Minibinder design against S-adenosylmethionine decarboxylase proenzyme

The target was S-adenosylmethionine decarboxylase proenzyme from a Bdellovibrionales bacterium.

Target sequence: METQEIGEHYLLEFIGCNVLRLQECETIRPALVRAAKAGNASIVGEQFHQFTPFGVTGVLLLAESHISIHTWPEHALAAVDIFTCGDTMNPDRIVRELREYLEATEVQIRIMKRTQRVPEDDYSISS

Starting binder sequence: GEEEEVTEEEEKVGEEVKKLVKEILDATEKSDSPEEAIRKLREIEKEVEELLKEAEKLYEERPTKYVEKLVMVTKLMLDVIRRYIRENQ

Here is the predicted structure of the unmutated complex.
């Protein structure tokens, strides 16, 4: 029996960002939209929230997936989740566009596979 | 839940941070030359330095998370300004 990958989930920390670019929805939203389009994503919706005194959380709904962002200007940090389905999106391009815009000095990347069948190790973790 | 109440004085500092963020971005993105950007940024740097002093005084009086964020962001704004000037003069 074949285990089919349904998608991948990229967990990203953009570290050492330009603090000025992490503050408000007014700047974060267009940057995320631009990056998503550069990665060949089809955007069907969005929702963003402005924190006080600053900082943003938001999500882009894509035709087949989603991208989310959360910023901590006080830590010069942005956390981004990219969920991909199929092979039409280019998540590496999205990451590159965001890194360039945020001027991050480091990007930490973790990738999880989403499959029809849960690995056997997950079954043995329950107590 | 149990968040500290933000005072009017603290809110005023927060609004000034937002104003200065926009001024710095405008200076770096909309100036006709790096020399013009630097001239604007030297004036803005003075304003951010004064704002940092004000934020630090507020933090000394009331060390809340809100005011801590103001101090931290204001320090990082100075770092951005100073790096731009250093790299473009």
């Amino acid at each position: 029996m074949e285990t089919q990958e349904i998608g991948e989930h990229y967990l990203l920390e953009f570290i050492g960002c330009n603090v000025l670019r992490l503050q408000e929805c007014e700047t974060i939203r267009p940057a995320l939209v631009r990056a998503a389009k550069a990665g060949n994503a089809s955007i069907v919706g969005e929702q963003f929230h402005q924190f006080t005194p600053f900082g943003v959380t938001g999500v882009l709904l894509l035709a087949e997936s989603h991208i989310s962002i959360h910023t901590w200007p006080e830590h010069a940090l942005a956390a981004v989740d990219i969920f991909t389905c199929g092979d039409t999106m280019n998540p590496d391009r999205i990451v590159r566009e965001l890194r360039e815009y945020l001027e991050a000095t480091e990007v930490q990347i973790r990738i999880m596979k989403r499959t029809q069948r849960v690995p056997e190790d997950d079954y043995s973790i329950s107590s | 839940g149990e968040e500290e109440e933000v005072t009017e004085e603290e809110e005023k500092v927060g609004e000034e941070v937002k104003k200065l963020v926009k001024e710095i971005l405008d200076a770096t993105e909309k100036s006709d030359s790096p020399e013009e950007a630097i001239r604007k940024l030297r004036e803005i740097e003075k304003e951010v330095e004064e704002l940092l002093k004000e934020a630090e005084k507020l933090y000394e009086e009331r060390p809340t998370k809100y005011v801590e964020k103001l101090v931290m962001v204001t320090k990082l704004m100075l770092d951005v300004i100073r790096r731009y000037i250093r790299e473009n003069q």

Every structure and outcome described here was computed, and none was measured in a laboratory.

The first trial, E8P/E56Q, was predicted to be inconsequential. Binder positions 8 and 56, in the first and second helices, made no lasting contact with the target before or after substitution. The starting design remained the parent sequence.

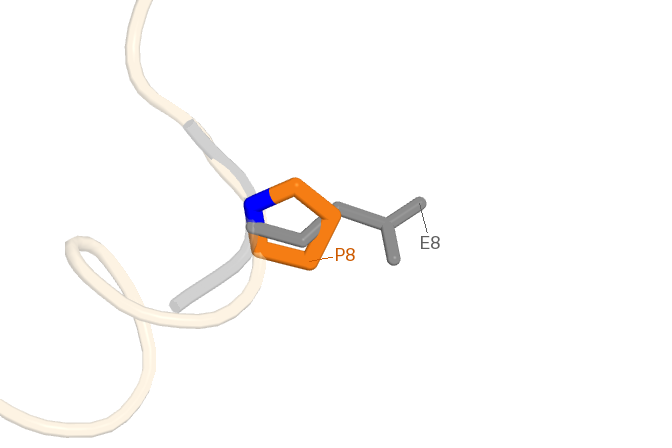
Close-up of E8P, with the old side chain gray and the new one orange; target residues, blue in these views, are too distant to appear. Only one of the repeated predictions is pictured each time, with dashes for its possible hydrogen bonds; the discussion ignores those that don't recur across predictions.

G14A/V80E was predicted to bind better than the parent sequence. In the first helix, the new Ala14 grazed target Pro53. In the third, Glu80 lay against target Asn18 and Leu20 as valine had, despite bringing its charge near target Glu103. Binder Leu70 also gained target Phe54, while binder Tyr66 lost target Thr52. Neither substitution could be credited alone, and both were carried forward.

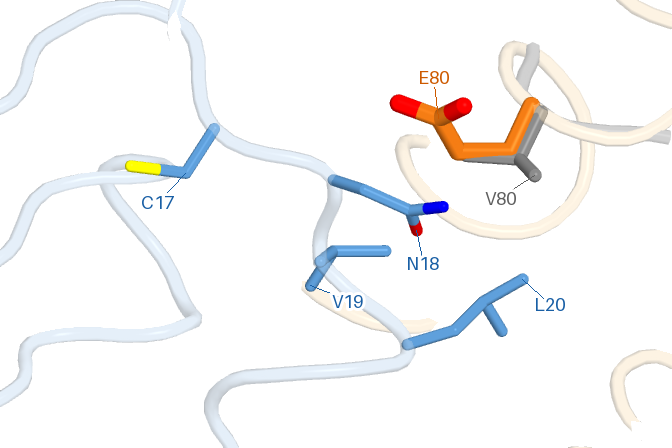
V80E beside target Cys17, Asn18, Val19 and Leu20.

Under K69I/L76S, the modelled interaction was strongly disfavoured. Both positions lay in the third helix. Ile69 kept the lysine's contacts with target Pro53 and Glu74, but Ser76 retained only target Val19, where leucine had also reached Glu74. Binder Val73 lost Glu74 too. The small, polar serine may have left this patch poorly covered, and the pair was dropped.

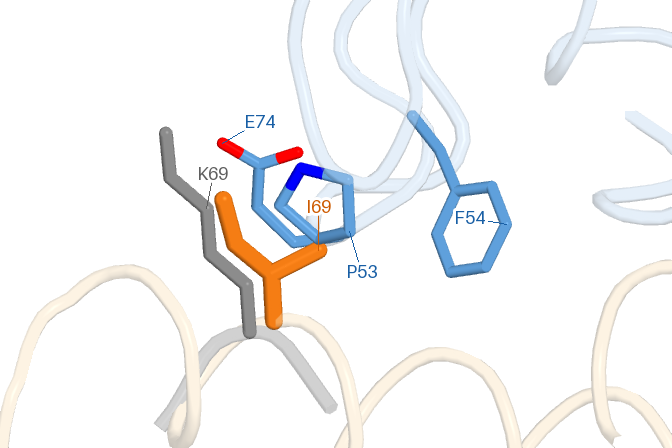
K69I with target Pro53, Phe54 and Glu74.

L76Y/E80Q rendered the binder much less potent in the prediction. Tyr76 touched target Val19 and hydrogen-bonded to its backbone but lost target Glu74, while Gln80 no longer held target Asn18 or Leu20. Binder Lys69 gained a salt bridge to Glu74. The new polar bonds and the removal of a charge near target Glu103 apparently did not make up for the lost packing.

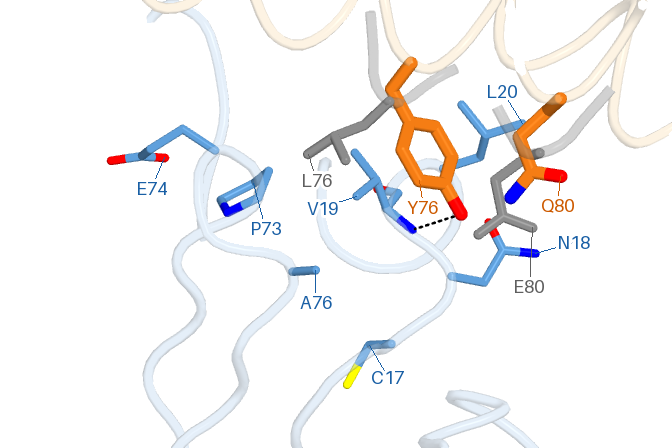
L76Y/E80Q near target Asn18, Val19, Leu20 and Glu74.

With V73M/E80F, predicted affinity fell far below that of the parent sequence. Binder Val73 had nestled among target Val19, Phe54, Pro73 and Glu74. The longer methionine kept the first two and reached target Gln23, but gave up Pro73 and Glu74, and binder Leu70 lost Phe54. Phe80 still covered target Asn18 and Leu20, so the contacts pointed more toward a poor fit at position 73, although either substitution could have contributed.

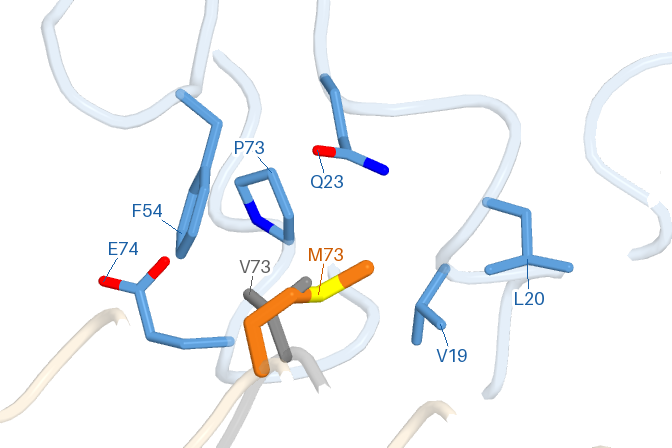
V73M among target Val19, Leu20, Gln23, Phe54, Pro73 and Glu74.

The computed verdict on L25P/E80A was strongly detrimental. Binder Leu25 had rested on target Leu20 from the first helix, and proline only brushed it. Ala80 made no steady contact, so Leu20 lost cover from two helices at once. Proline also lacks the backbone hydrogen that a helix needs and may have strained the fold. A new contact between binder Lys18 and target Phe54 did not rescue the design.

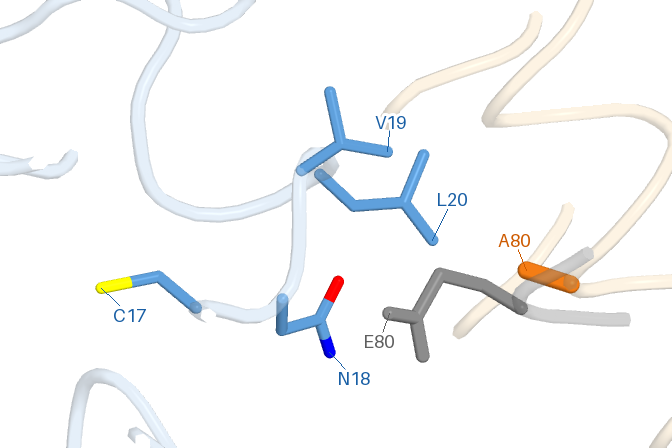
E80A opposite target Asn18, Val19 and Leu20.

Against the parent sequence, L76S/E80V was expected to bind far worse. Ser76 again kept target Val19 and lost Glu74, and Val80 only skimmed target Asn18, Val19 and Leu20. Valine had packed at this position in the starting design, so its looser fit here might have reflected the shrinking of residue 76, one helical turn away.

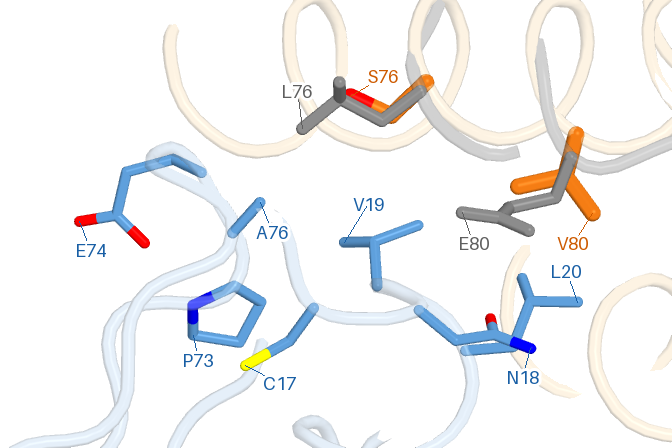
L76S/E80V with target Asn18, Val19, Leu20 and Glu74.

Under E29L/M72R, the predicted interaction was essentially unaffected. Leu29, in the first helix, traded the glutamate's salt bridge with target Arg21 for a glancing touch. Arg72, in the third, lay against target Glu74 as methionine had and added hydrogen bonds to its backbone and to target His75. A loss and a gain may have cancelled, or neither may have mattered much. The parent sequence stood.

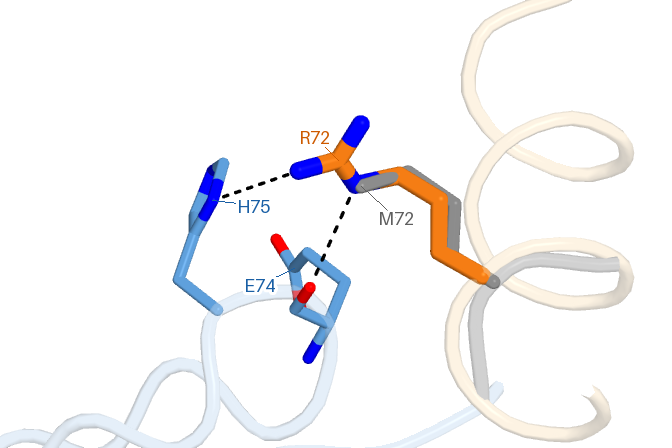
M72R next to target Glu74 and His75.

I24M/Y66K left the binder neither more nor less potent in the model. Met24 took over the isoleucine's contact with target Leu20. Lys66 only grazed target Thr52 and Pro53, where the tyrosine had leaned on Pro53. Elsewhere, binder Val21 gained target Gln23, binder Glu80 hydrogen-bonded to target Asn18, and binder Lys69 lost Pro53. The aromatic ring at 66 seemed dispensable in this combination, but the pair was not kept.

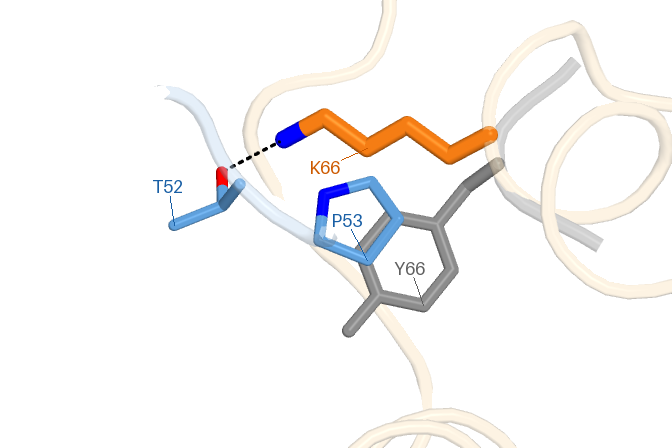
Y66K alongside target Thr52 and Pro53.

K18R/K69M retained about the predicted affinity of the parent sequence. Arg18, in the first helix, kept the lysine's contact with target Glu24, extended to target Phe54 and hydrogen-bonded to the backbone of target Pro53. Met69 touched Pro53 and Glu74 just as lysine had, suggesting that this position worked through its hydrocarbon chain more than its charge. The extra contacts brought no evident net benefit, and neither substitution was adopted.

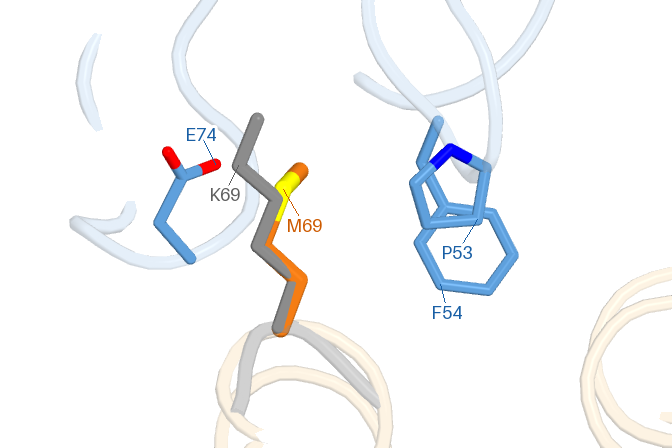
K69M with target Pro53, Phe54 and Glu74.

V73I/E80S was judged strongly detrimental to predicted binding. Isoleucine, just one carbon larger than valine, kept target Val19, Phe54 and Pro73 but, like methionine, gained Gln23 and lost Glu74. Ser80 lost target Asn18 and scarcely reached target Leu20. The site around binder residue 73 may have had little spare room, though the weakened packing at 80 was an equally plausible cause.

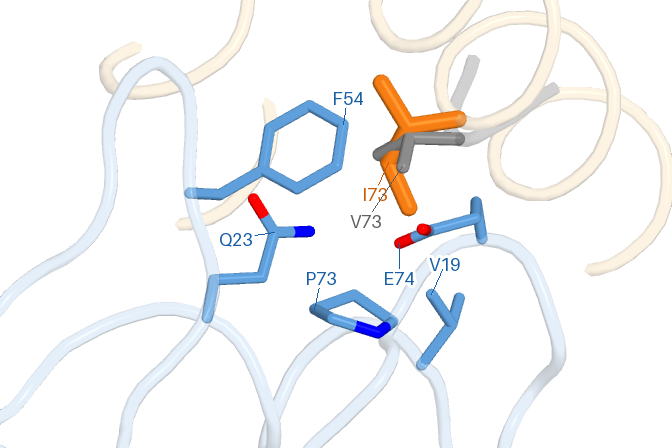
V73I surrounded by target Val19, Gln23, Phe54, Pro73 and Glu74.

E29Y/M72Y was predicted to bind worse than the parent sequence. Tyr29 lay against target Arg21 and hydrogen-bonded to it, replacing the salt bridge, while Tyr72 kept the contact with target Glu74. Because E29L/M72R had lost the same bridge at no net cost, that loss was not a clear explanation. One or both bulky rings may have suited these sites poorly.

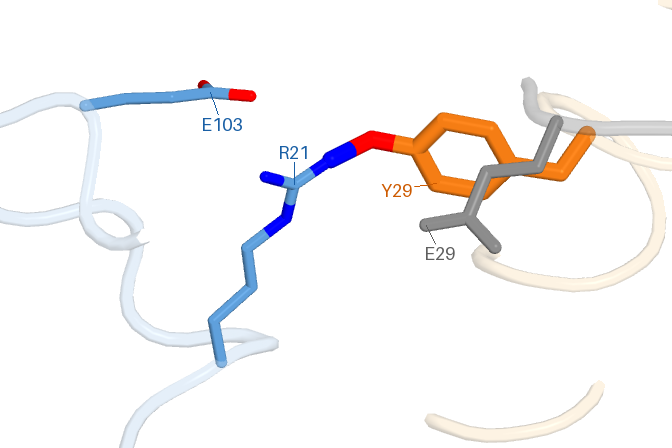
E29Y with target Arg21 and Glu103.

With K18H/V21L, the interaction was computed to be heavily disfavoured. His18 hydrogen-bonded to target Glu24 and the backbone of target Pro53, and touched Glu24 and Phe54. Binder Leu21 kept the valine's contact with target Leu20 and added Gln23 and Phe54. These richer contacts did not explain the result. Since arginine at 18 had been tolerated alongside K69M, losing the positive charge near Glu24 was one possible cause, and crowding by the larger leucine another.

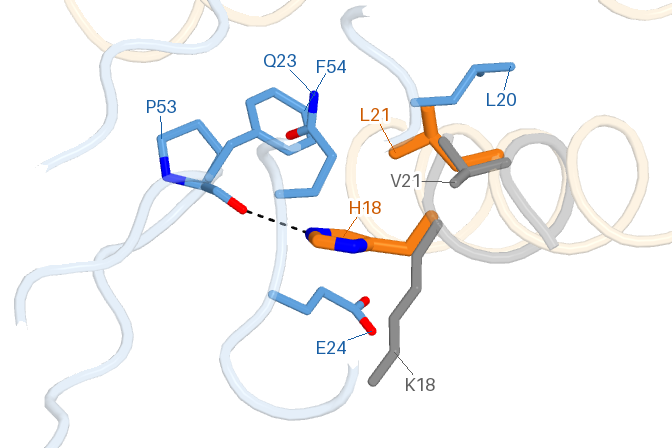
K18H/V21L facing target Leu20, Gln23, Glu24, Pro53 and Phe54.

K69I/M72K made the binder more potent in the prediction. Ile69 still touched target Pro53 and Glu74, and Lys72 still touched Glu74, while binder Lys18 gained target Phe54 and binder Tyr66 regained target Thr52. The pair put a nonpolar side chain against the proline and moved a positive charge one turn along the helix, still beside Glu74. That may have matched the surface better, although no salt bridge appeared and neither substitution was isolated. The result also suggested that serine had been the main liability in K69I/L76S. This variant became the parent sequence.

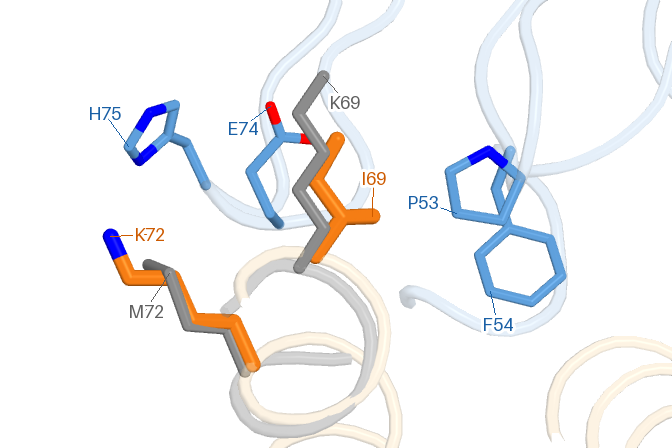
K69I/M72K against target Pro53, Phe54, Glu74 and His75.

For L25A/E80D, expected affinity was greatly diminished relative to the new parent sequence. Ala25 fell out of contact with target Leu20. Asp80 kept the negative charge but, being one carbon shorter, lost Leu20 and only brushed target Asn18 and Val19. Binder Met77 came away from Leu20 as well. As with L25P/E80A, uncovering this hydrophobic target residue was the likeliest cause.

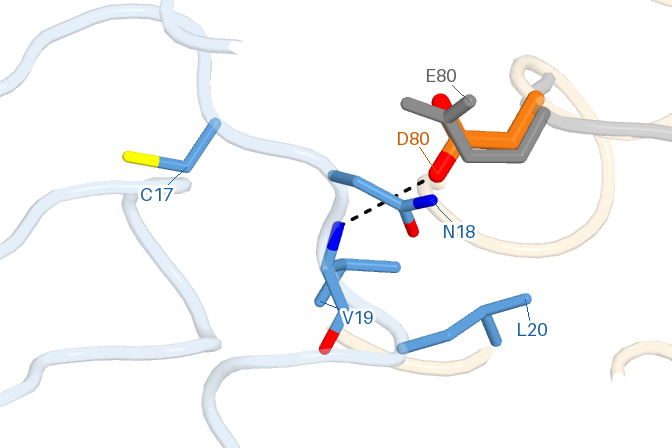
E80D near target Asn18, Val19 and Leu20.

The modelled effect of L20K/K22R was detrimental. Binder position 20, in the first helix, had no steady target contact as leucine or lysine. Arg22 formed a salt bridge with target Glu24 that the parent's lysine lacked, but binder Leu70 lost target Pro53 and binder Val73 lost target Val19. Removing the leucine may have disturbed packing between the binder's own helices, an indirect effect that remained conjecture. The pair was not carried forward.

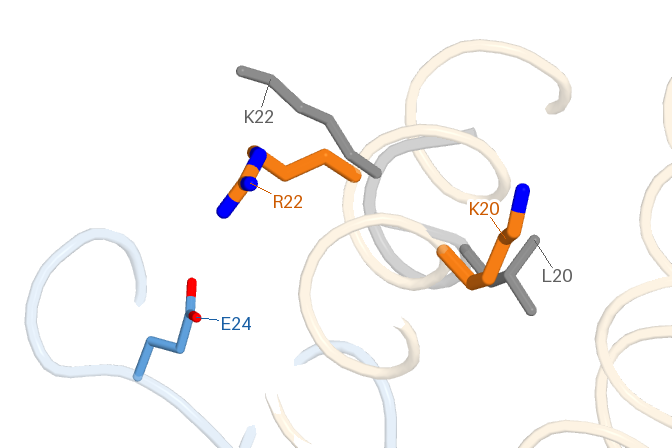
L20K/K22R with target Glu24.

The best design overall was therefore G14A/K69I/M72K/V80E. It was predicted to bind far better than the starting design, and its interface was modelled with confidence.

Final binder sequence: GEEEEVTEEEEKVAEEVKKLVKEILDATEKSDSPEEAIRKLREIEKEVEELLKEAEKLYEERPTKYVEILVKVTKLMLDEIRRYIRENQ

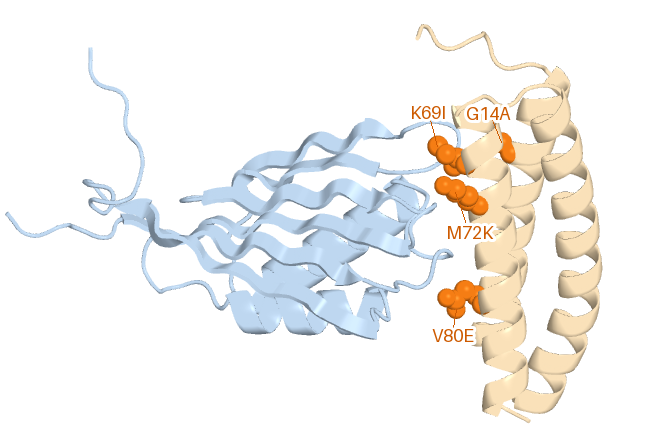
The whole final complex, with the target pale blue, the binder pale orange and the side chains that differ from the start as orange spheres.

Overall, the predictions favoured close, largely nonpolar packing of the binder's first and third helices against the target's loops. Target Leu20 was covered by binder Val21, Ile24, Leu25, Met77 and Glu80. Binder Val73 and Leu76 met target Val19 and Glu74, while binder Val17, Lys18, Tyr66, Ile69 and Leu70 spread over target Pro53 and Phe54.

With the caveat that every substitution was tested in a pair, the predictions favoured compact valines at binder positions 21 and 73, and leucines at 25 and 76. At 80 they favoured glutamate, with its reach to target Asn18 and Leu20, despite nearby Glu103. Every replacement for it fared far worse, but always alongside another interface change. Isoleucine at 69 with lysine at 72 suited the surface around target Pro53 and Glu74, and positive side chains were accommodated at 18. Binder positions 24 and 66 looked more permissive.

The changes to avoid, by these predictions, were shortening the side chains around target Val19 and Leu20, enlarging binder residues 21, 73 or 76, placing tyrosines at both 29 and 72, and possibly replacing the binder's own Leu20 with a charged residue. Added hydrogen bonds and salt bridges did not appear to compensate when the central packing was lost.